The target was the stress responsive alpha-beta barrel domain-containing protein from Marinomonas mediterranea.

Target sequence: MLQHYVVLKYQPETPESHINEFIARMRTLEKEIEHVKYLEIGRDELKEGRSWDLILIMKFESLDSLRAYQEHPKHQDIMRFNGVYVDNIAAIDYTI

Starting nanobody (VHH), numbered sequentially along the chain: QVKLQESGGGLVQPGESLTLSCAVSVRDLDLGFMGWYRQAPGKQREMVASISSDGYTFYLDSVKGRFTVSRDNTKNTVKLQMNSLKPEDTAIYYCNAVYITDSYLERYWGQGTQVTVSS

The predicted pose of the binder on its target:
């Protein structure tokens, strides 16, 4: 299994409705893309200077499955929607 | 190195129009978004308009129907057509360009251009 972690930082003044819509679209995506074996979404609660805003925790069977997910048109649509307000992204990937 | 050069700001009367333009010097970056932010004295900077590489647009509610963002992907330029200008549109306008991947993002900013709408 490939572990895929993405953390997001949003711009100041990002509407809560935008973030909630992103989360909803990601939950729909989990149901529609067979390669997604696990999806956890976390919102930061501490809101400190070091804090980011949202984490995606995902599992895929392989690197090829992750690439198929990333290139999927539905995933690309969600990334275009979300990207307008994203300030920073970081990721970690490793095999279990 | 990404550089942004803005033009088109100035002083106008209410109801008049301005066109802001920004040239983005980039070599090997696929710019996912280009757009405009503004900041008035004593206020937070806010997104005014943004346009994706495939033409999807975002607008601040108070400028919808008055402002139009467009981009030329061959020249890496972004323009903001500002019509029916109001005194509350007075601000420094900043060009913004975004390089984004699924795991990396960097925002680039211009120096800003002043737009003043007389009251």
């Amino acid at each position: 299994m490939l572990q895929h972690y993405v953390v997001l930082k949003y711009q100041p003044e990002t509407p809560e409705s935008h973030i909630n819509e992103f989360i909803a679209r990601m939950r729909t995506l989990e149901k529609e893309i067979e390669h997604v074996k696990y999806l956890e979404i976390g919102r930061d609660e501490l809101k400190e200077g070091r804090s980011w805003d949202l984490i995606l925790i995902m599992k895929f069977e392989s690197l090829d499955s992750l690439r198929a997910y990333q290139e999927h048109p539905k995933h690309q649509d969600i990334m275009r929607f979300n990207g307008v307000y994203v300030d920073n992204i970081a990721a970690i990937d490793y095999t279990i | 190195q990404v550089k942004l050069q803005e033009s088109g700001g100035g002083l106008v009367q209410p109801g008049e129009s301005l066109t802001l333009s920004c040239a983005v010097s980039v070599r090997d970056l696929d710019l996912g978004f280009m757009g405009w932010y503004r900041q008035a004295p004593g206020k937070q900077r806010e997104m005014v308009a943004s346009i994706s590489s495939d033409g999807y647009t975002f607008y601040l509610d108070s400028v919808k129907g008055r402002f139009t963002v467009s981009r030329d992907n061959t020249k890496n330029t972004v323009k903001l057509q500002m019509n029916s200008l109001k005194p509350e549109d007075t601000a420094i306008y900043y060009c913004n360009a975004v390089y984004i991947t699924d795991s990396y993002l960097e925002r680039y900013w211009g120096q800003g251009t002043q737009v003043t709408v007389s009251s």

Nothing was measured; all structures and outcomes here are computed predictions.

## Mutant 1

Phe33 to Val in CDR1 and Ser103 to Gly in CDR3 gave a far better predicted binder, which became the reference. The smaller Val33 kept contact with target Gly83 and Val84 but gave up Arg80. Gly103, like the serine, only grazed the target strand from Ile89 to Ala91. The nanobody moved, and its Ser50 gained a hydrogen bond to the backbone of target Val84. Removing bulk may have allowed a closer fit, though neither replacement was tested alone.

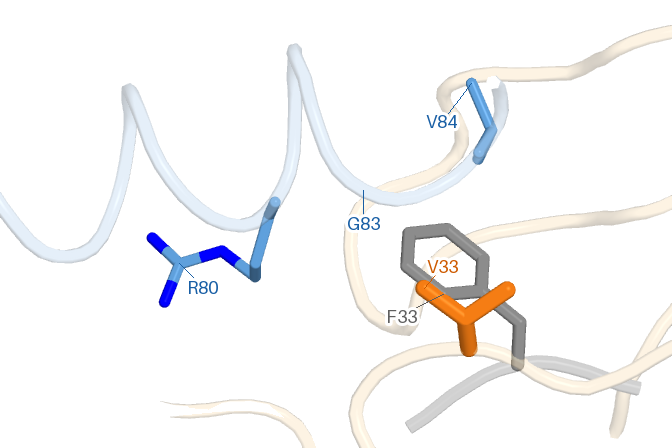
Phe33 to Val beside target Arg80, Gly83 and Val84, with the old side chain gray, the new one orange and target residues blue. Here and below, any dashes link polar atoms that lie close in one sampled model; the text follows the consensus of the predictions, so the two can differ.

## Mutant 2

With Phe58 to Leu in CDR2 and Gly103 to Met, computed binding went down sharply, and the reference stood. Leu58 held target Val84 but lost Tyr85. Met103 left the strand that glycine had approached and only brushed target Gln70. The binder repositioned and lost its Ser50 hydrogen bond, perhaps because methionine did not fit beside the strand.

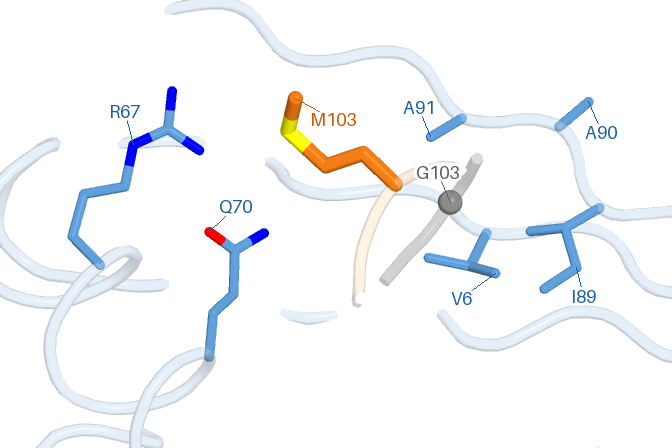
Gly103 to Met, with target Val6, Arg67, Gln70 and Ile89 through Ala91.

## Mutant 3

Phe58 to Pro and Leu105 to Tyr left predicted affinity about the same, so neither was kept. In CDR3, Tyr105 retained leucine's contact with target Ile89, added Met79, Gly83 and Val86, and hydrogen bonded to the Met79 backbone. Pro58 lost target Tyr85, and the binder's Ser50 bond disappeared as it moved. The gains and losses may have cancelled.

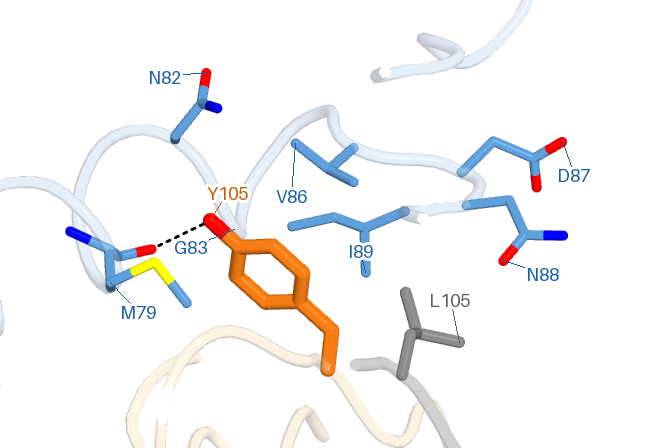
Leu105 to Tyr among target Met79, Gly83, Val86 and Ile89.

## Mutant 4

The CDR2 pair Ser53 to Asn and Tyr56 to Phe ranked lower than the reference. Asn53 gained a hydrogen bond to target Arg80, but binder Asp54 lost its salt bridge to that arginine. Lacking a hydroxyl, Phe56 could not make tyrosine's hydrogen bonds to target Arg25 and Asp77, and its ring rested on Phe81 alone.

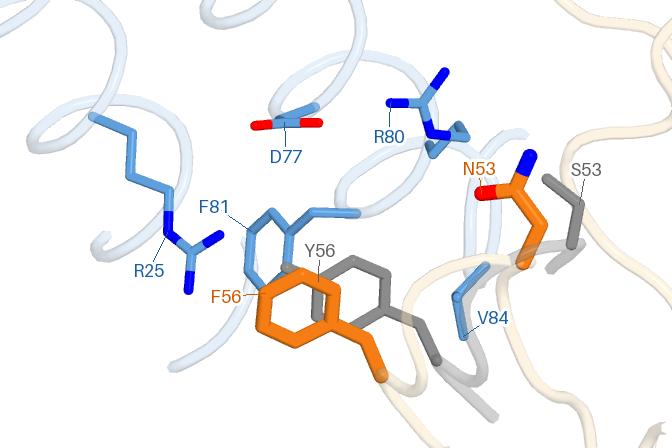
Tyr56 to Phe and Ser53 to Asn, with target Arg25, Asp77, Arg80 and Phe81.

## Mutant 5

Ile51 to Leu with Gly103 to Leu made a much poorer predicted binder. Position 51 in CDR2 stayed at the fringe of target Val84. Leu103 lay against target Arg67, away from the strand, and the displaced binder lost hydrogen bonds from Tyr37 to target Gln11 and from Tyr56 to target Asp77. Bulk at 103 was the likelier cause.

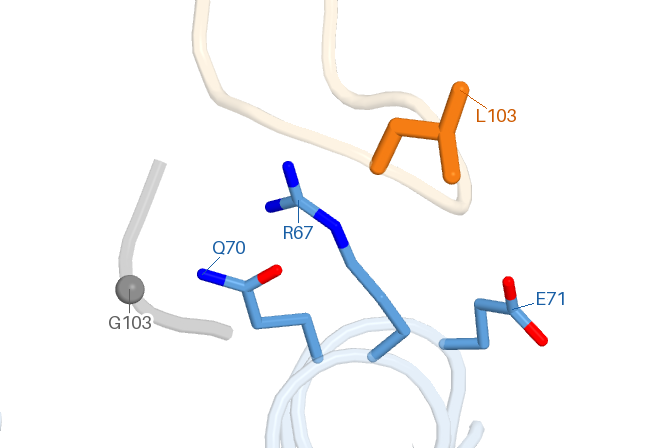
Gly103 to Leu near target Arg67, Gln70 and Glu71, with the old binder superposed on the new pose.

## Mutant 6

Predicted affinity was lower after Thr57 to Gly and Asp102 to Ser. In CDR3, Asp102 had hydrogen bonded to target His4 and Gln70 and touched His75; the shorter, neutral serine merely rested against Gln70. Gly57 lost threonine's faint contacts with target Val84 and Tyr85 and may have loosened CDR2, where Ser50 and Tyr56 each lost a hydrogen bond.

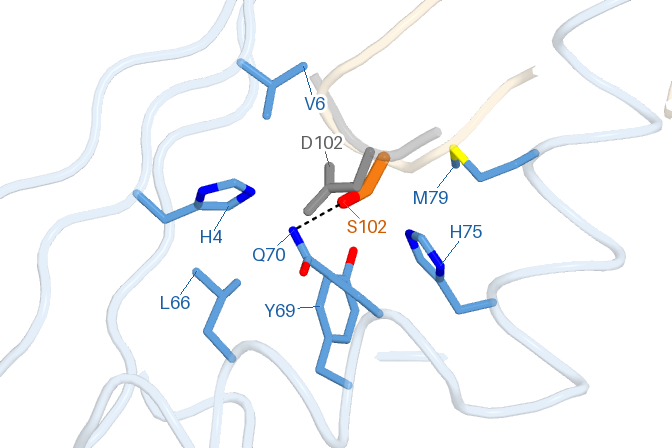
Asp102 to Ser, with target His4, Gln70 and His75.

## Mutant 7

The mutant carrying Phe58 to Trp and Leu105 to Asn was predicted to bind worse. Trp58 kept target Val84 and Tyr85 and also reached Gln11, while Asn105 still met target Ile89. However, the binder moved and its framework Tyr37 lost its hydrogen bond to Gln11, suggesting that the larger ring disturbed its surroundings.

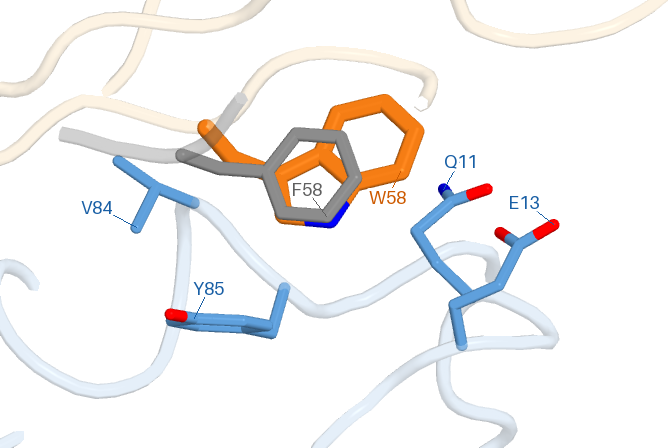
Phe58 to Trp beside target Gln11, Glu13, Val84 and Tyr85.

## Mutant 8

Ile100 to Trp and Asp102 to Ser, both in CDR3, sent computed binding far down. Trp100 lay on target Met79 instead of Val86. Ser102 exchanged aspartate's hydrogen bonds with target His4 and Gln70 for bonds with Arg67 and Glu71. The new partners apparently did not make up for the loop's original anchorage.

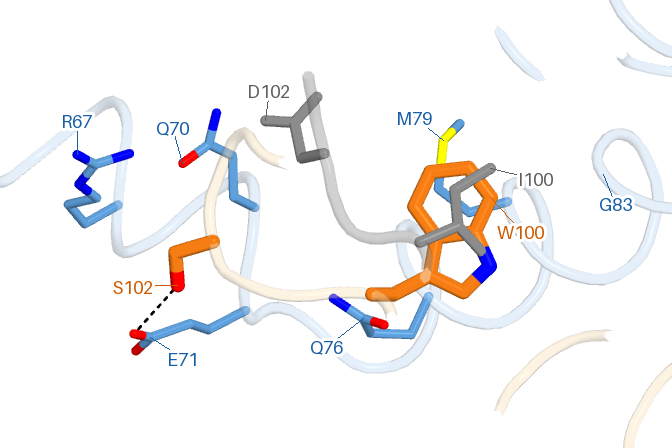
Asp102 to Ser and Ile100 to Trp near target Arg67, Gln70, Glu71 and Met79, with the old binder superposed on the new pose.

## Mutant 9

Ser53 to Val with Phe58 to Ala ranked far higher and became the reference. Val53 settled against target Arg80, which serine had scarcely reached; the carbon stem of arginine can suit a nonpolar neighbor. Ala58 kept both target Val84 and Tyr85 with just a methyl group, so the ring may have been more than this site needed. The two contributions could not be separated.

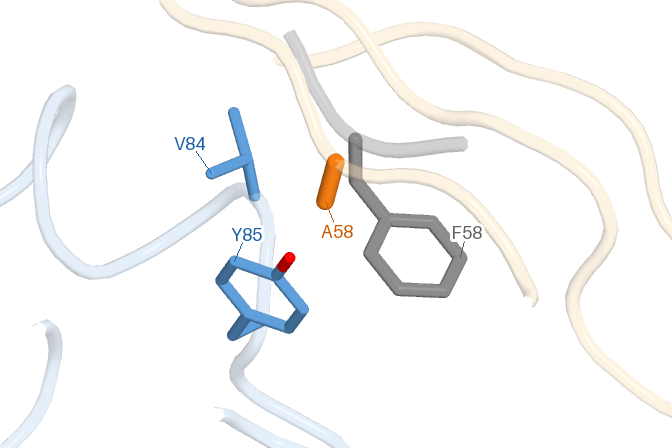
Phe58 to Ala beside target Val84 and Tyr85.

## Mutant 10

Gly103 to Ser and Tyr104 to Gly produced a poorer predicted binder. Both positions lost their light contact with the target strand around Ile89. Binder Ile100 also left target Val86, and framework Asp61 left target Glu13. A glycine one position along did not appear to substitute for Gly103.

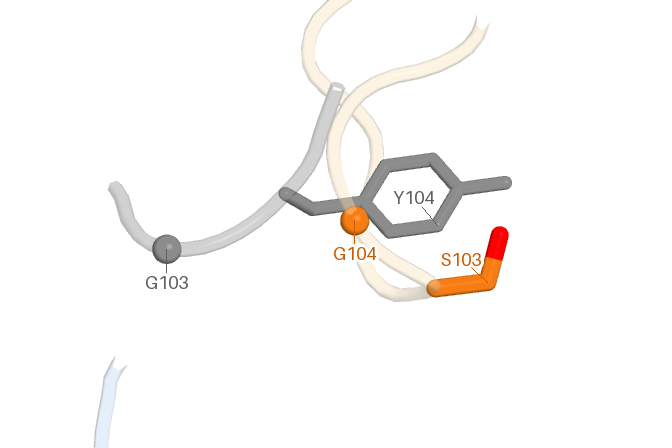
Gly103 to Ser and Tyr104 to Gly, with the old binder superposed on the new pose and no target residue near enough to draw.

## Mutant 11

After Ser52 to Phe in CDR2 and Asp102 to Ser, predicted affinity was much lower. Phe52 kept target Arg80 and added Val84, but Ser102 had no lasting contact in place of the bonds to target His4 and Gln70. The binder reoriented, and its Val33 left target Gly83 and Val84, possibly because the new ring acted as a wedge.

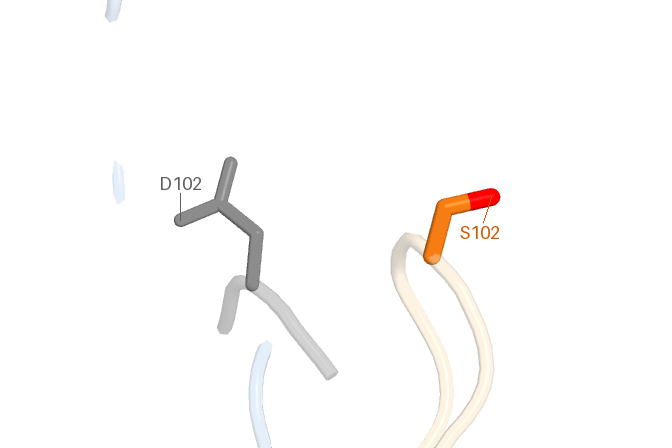
Asp102 to Ser, with the old binder superposed on the new pose and no target residue within drawing range.

## Mutant 12

Computed binding went down with Tyr56 to Ser and Thr57 to Gly. Serine retained a hydroxyl but seemed too short to stand in for tyrosine: the hydrogen bonds to target Arg25 and Asp77 vanished, as did the ring contacts with Arg80 and Phe81. Gly57 fell out of contact. The salt bridge to target Arg80 passed from binder Asp54 to Asp30.

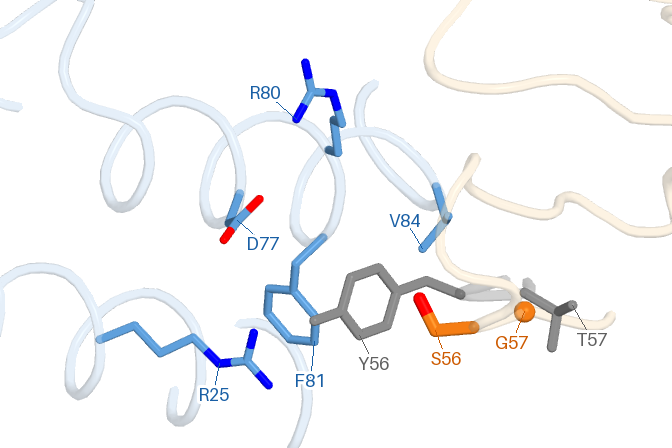
Tyr56 to Ser and Thr57 to Gly, with target Arg25, Asp77, Arg80, Phe81 and Val84.

## Mutant 13

Val53 to Tyr with Tyr56 to Asn ranked about level with the reference, which was retained. Tyr53 only skimmed target Arg80. Asn56 stayed against target Phe81 and Val84 but lost Arg80 and the hydrogen bonds to Arg25 and Asp77. The contacts did not explain why these losses were tolerated.

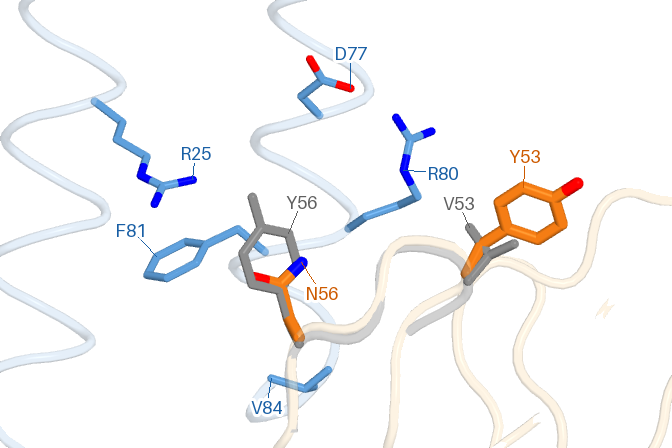
Tyr56 to Asn and Val53 to Tyr, with target Arg25, Asp77, Arg80, Phe81 and Val84.

## Mutant 14

With Ala58 to Arg and Gly103 to Ser, the nanobody was predicted to bind far worse. The long Arg58 hydrogen bonded to target Gln11 and the Pro12 backbone but abandoned Val84, while binder Asp61 lost target Glu13. Ser103 made only glancing contacts. Both replacements enlarged a small residue, and either could have spoiled the fit.

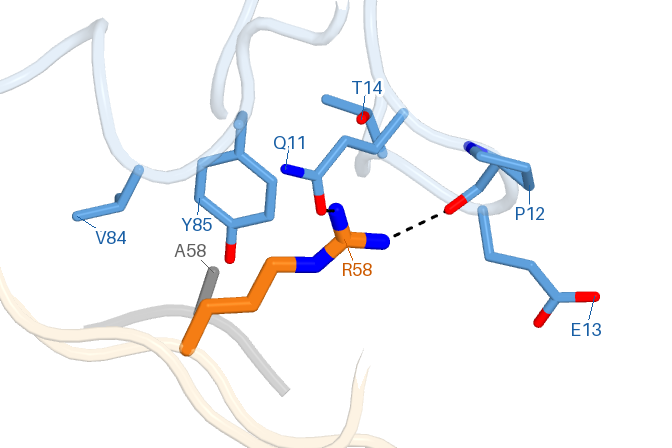
Ala58 to Arg among target Gln11, Pro12, Glu13, Val84 and Tyr85.

## Mutant 15

Ser52 to Tyr and Gly103 to Arg ranked far lower. Tyr52 stayed on target Arg80 and added a hydrogen bond to its backbone. Arg103 left the strand and came close to target Arg67, where the positive charges would be expected to repel. As the binder moved, Val33 lost target Gly83 and Ser50 lost its bond to target Val84.

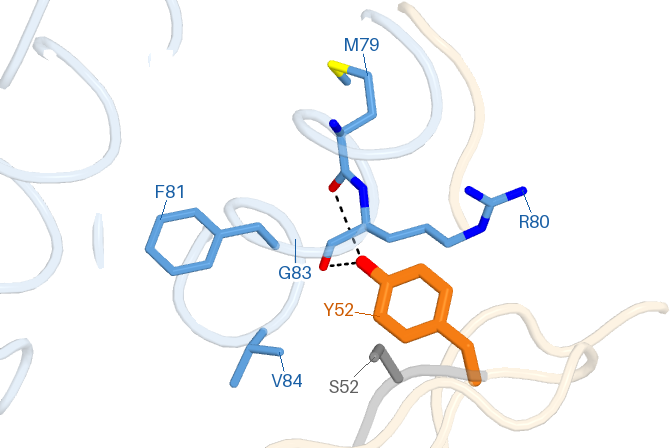
Ser52 to Tyr beside target Met79, Arg80, Phe81, Gly83 and Val84.

## Mutant 16

Predicted affinity was higher with Val53 to Ser and Arg107 to His, and this mutant became the reference. Restoring Ser53 weakened the contact with target Arg80. His107 kept arginine's hydrogen bond to the backbone of target Asp87 but not the one to Val86. Elsewhere in CDR3, Leu105 gained target Val86 and Asp87, and Ile100 switched from Val86 to Ile89. The compact histidine may have let the loop lie better along this strand.

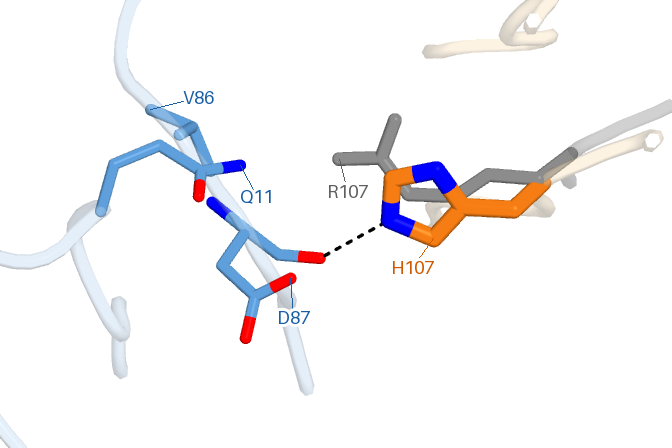
Arg107 to His, with target Gln11, Val86 and Asp87.

## Mutant 17

Thr57 to Val and Asp102 to Asn gave a poorer predicted binder. Position 57 remained in marginal contact with target Val84. Asn102, though close to aspartate in size, lost the hydrogen bonds to target His4 and Gln70 and the contact with His75. This suggested that the site favored the carboxylate itself, with its charge and two acceptor oxygens.

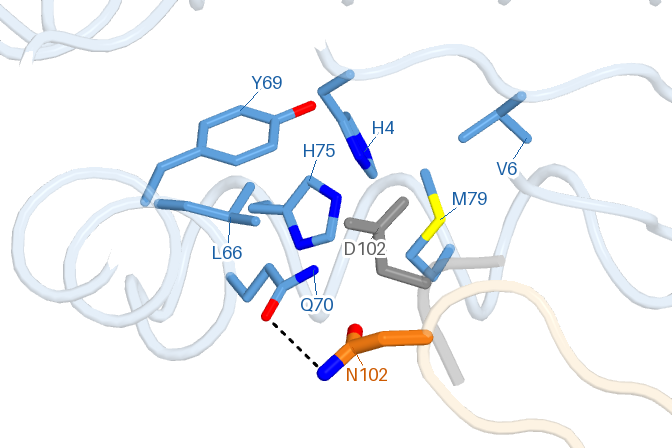
Asp102 to Asn, with target His4, Gln70 and His75.

## Mutant 18

Ile100 to Val together with Tyr104 to Asn brought computed binding down. One carbon smaller, Val100 touched target Gly83 instead of Ile89, while Asn104 remained as loosely associated with Ile89 as tyrosine had been. Losing the hydrophobic contact between the two isoleucines was a plausible cause.

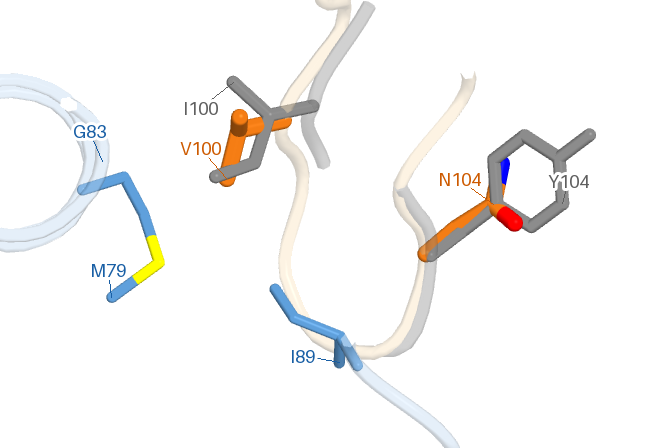
Ile100 to Val and Tyr104 to Asn, with target Met79, Gly83 and Ile89.

## Mutant 19

The combination of Ser53 to Asn and Ala58 to Thr was predicted to bind much worse. Asn53, like serine, hardly met target Arg80. Thr58 kept target Val84 and Tyr85 and added a hydrogen bond to Tyr85, but binder Met47 lost target Gln11, and Tyr56 lost its bond to target Asp77 and its contact with Arg80. The branched threonine may have crowded the site, although the contacts only partly explained so large a drop.

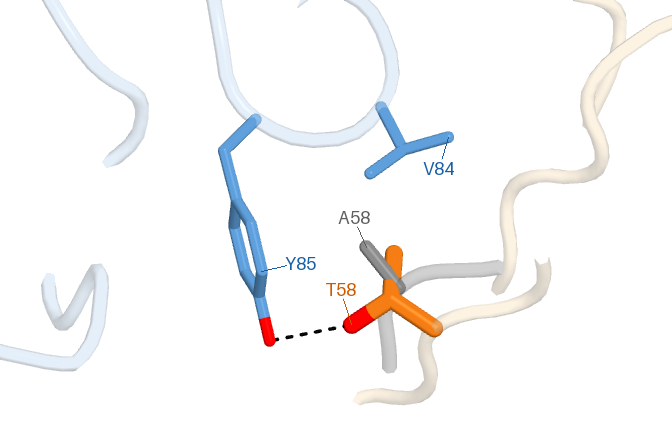
Ala58 to Thr beside target Val84 and Tyr85.

## Final design and what the predictions favor

Mutant 16 was the best design and ranked far higher than the starting nanobody. It carried Phe33 to Val, Phe58 to Ala, Ser103 to Gly and Arg107 to His.

Final sequence: QVKLQESGGGLVQPGESLTLSCAVSVRDLDLGVMGWYRQAPGKQREMVASISSDGYTAYLDSVKGRFTVSRDNTKNTVKLQMNSLKPEDTAIYYCNAVYITDGYLEHYWGQGTQVTVSS

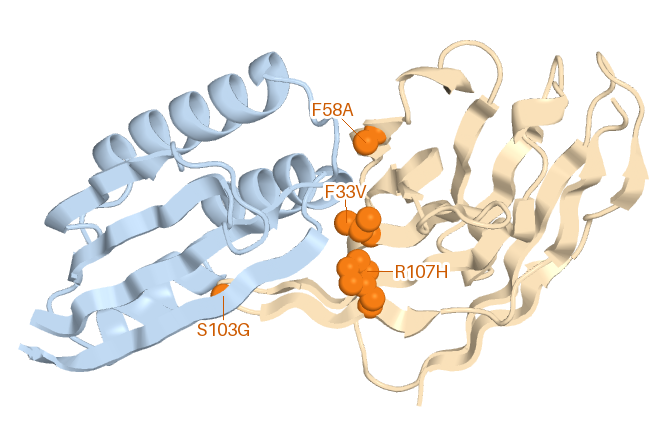
The final complex, with the target pale blue, the binder pale orange and side chains that differ from the start as orange spheres.

Along the target's helical stretch from Asp77 to Tyr85, the predictions favor compact binder residues: Val33 against Gly83, Ser52 against Arg80, Ala58 against Val84 and Tyr85, and Ser50 hydrogen bonding to the Val84 backbone. Binder Asp54 supplies a salt bridge to Arg80. Tyr56 offers a ring for target Phe81 and a hydroxyl for Arg25 and Asp77, although asparagine was tolerated there alongside Tyr53. Framework Tyr37 and Met47 hold target Gln11.

In CDR3, the predictions favor a carboxylate at 102 for target His4 and Gln70, glycine at 103, hydrophobic Ile100 and Leu105 against the target's Ile89 strand, and His107 bonding to the backbone of target Asp87.

They disfavor replacing binder Asp102, adding any side chain at 103, and placing an aromatic ring at 52, glycine at 57, or tryptophan, arginine or threonine at 58. Because replacements came in pairs, these preferences are inferences, best supported at 102 and 103. Overall, the models favor a binder that sits close and keeps its polar anchors over one that reaches for extra contacts with larger side chains.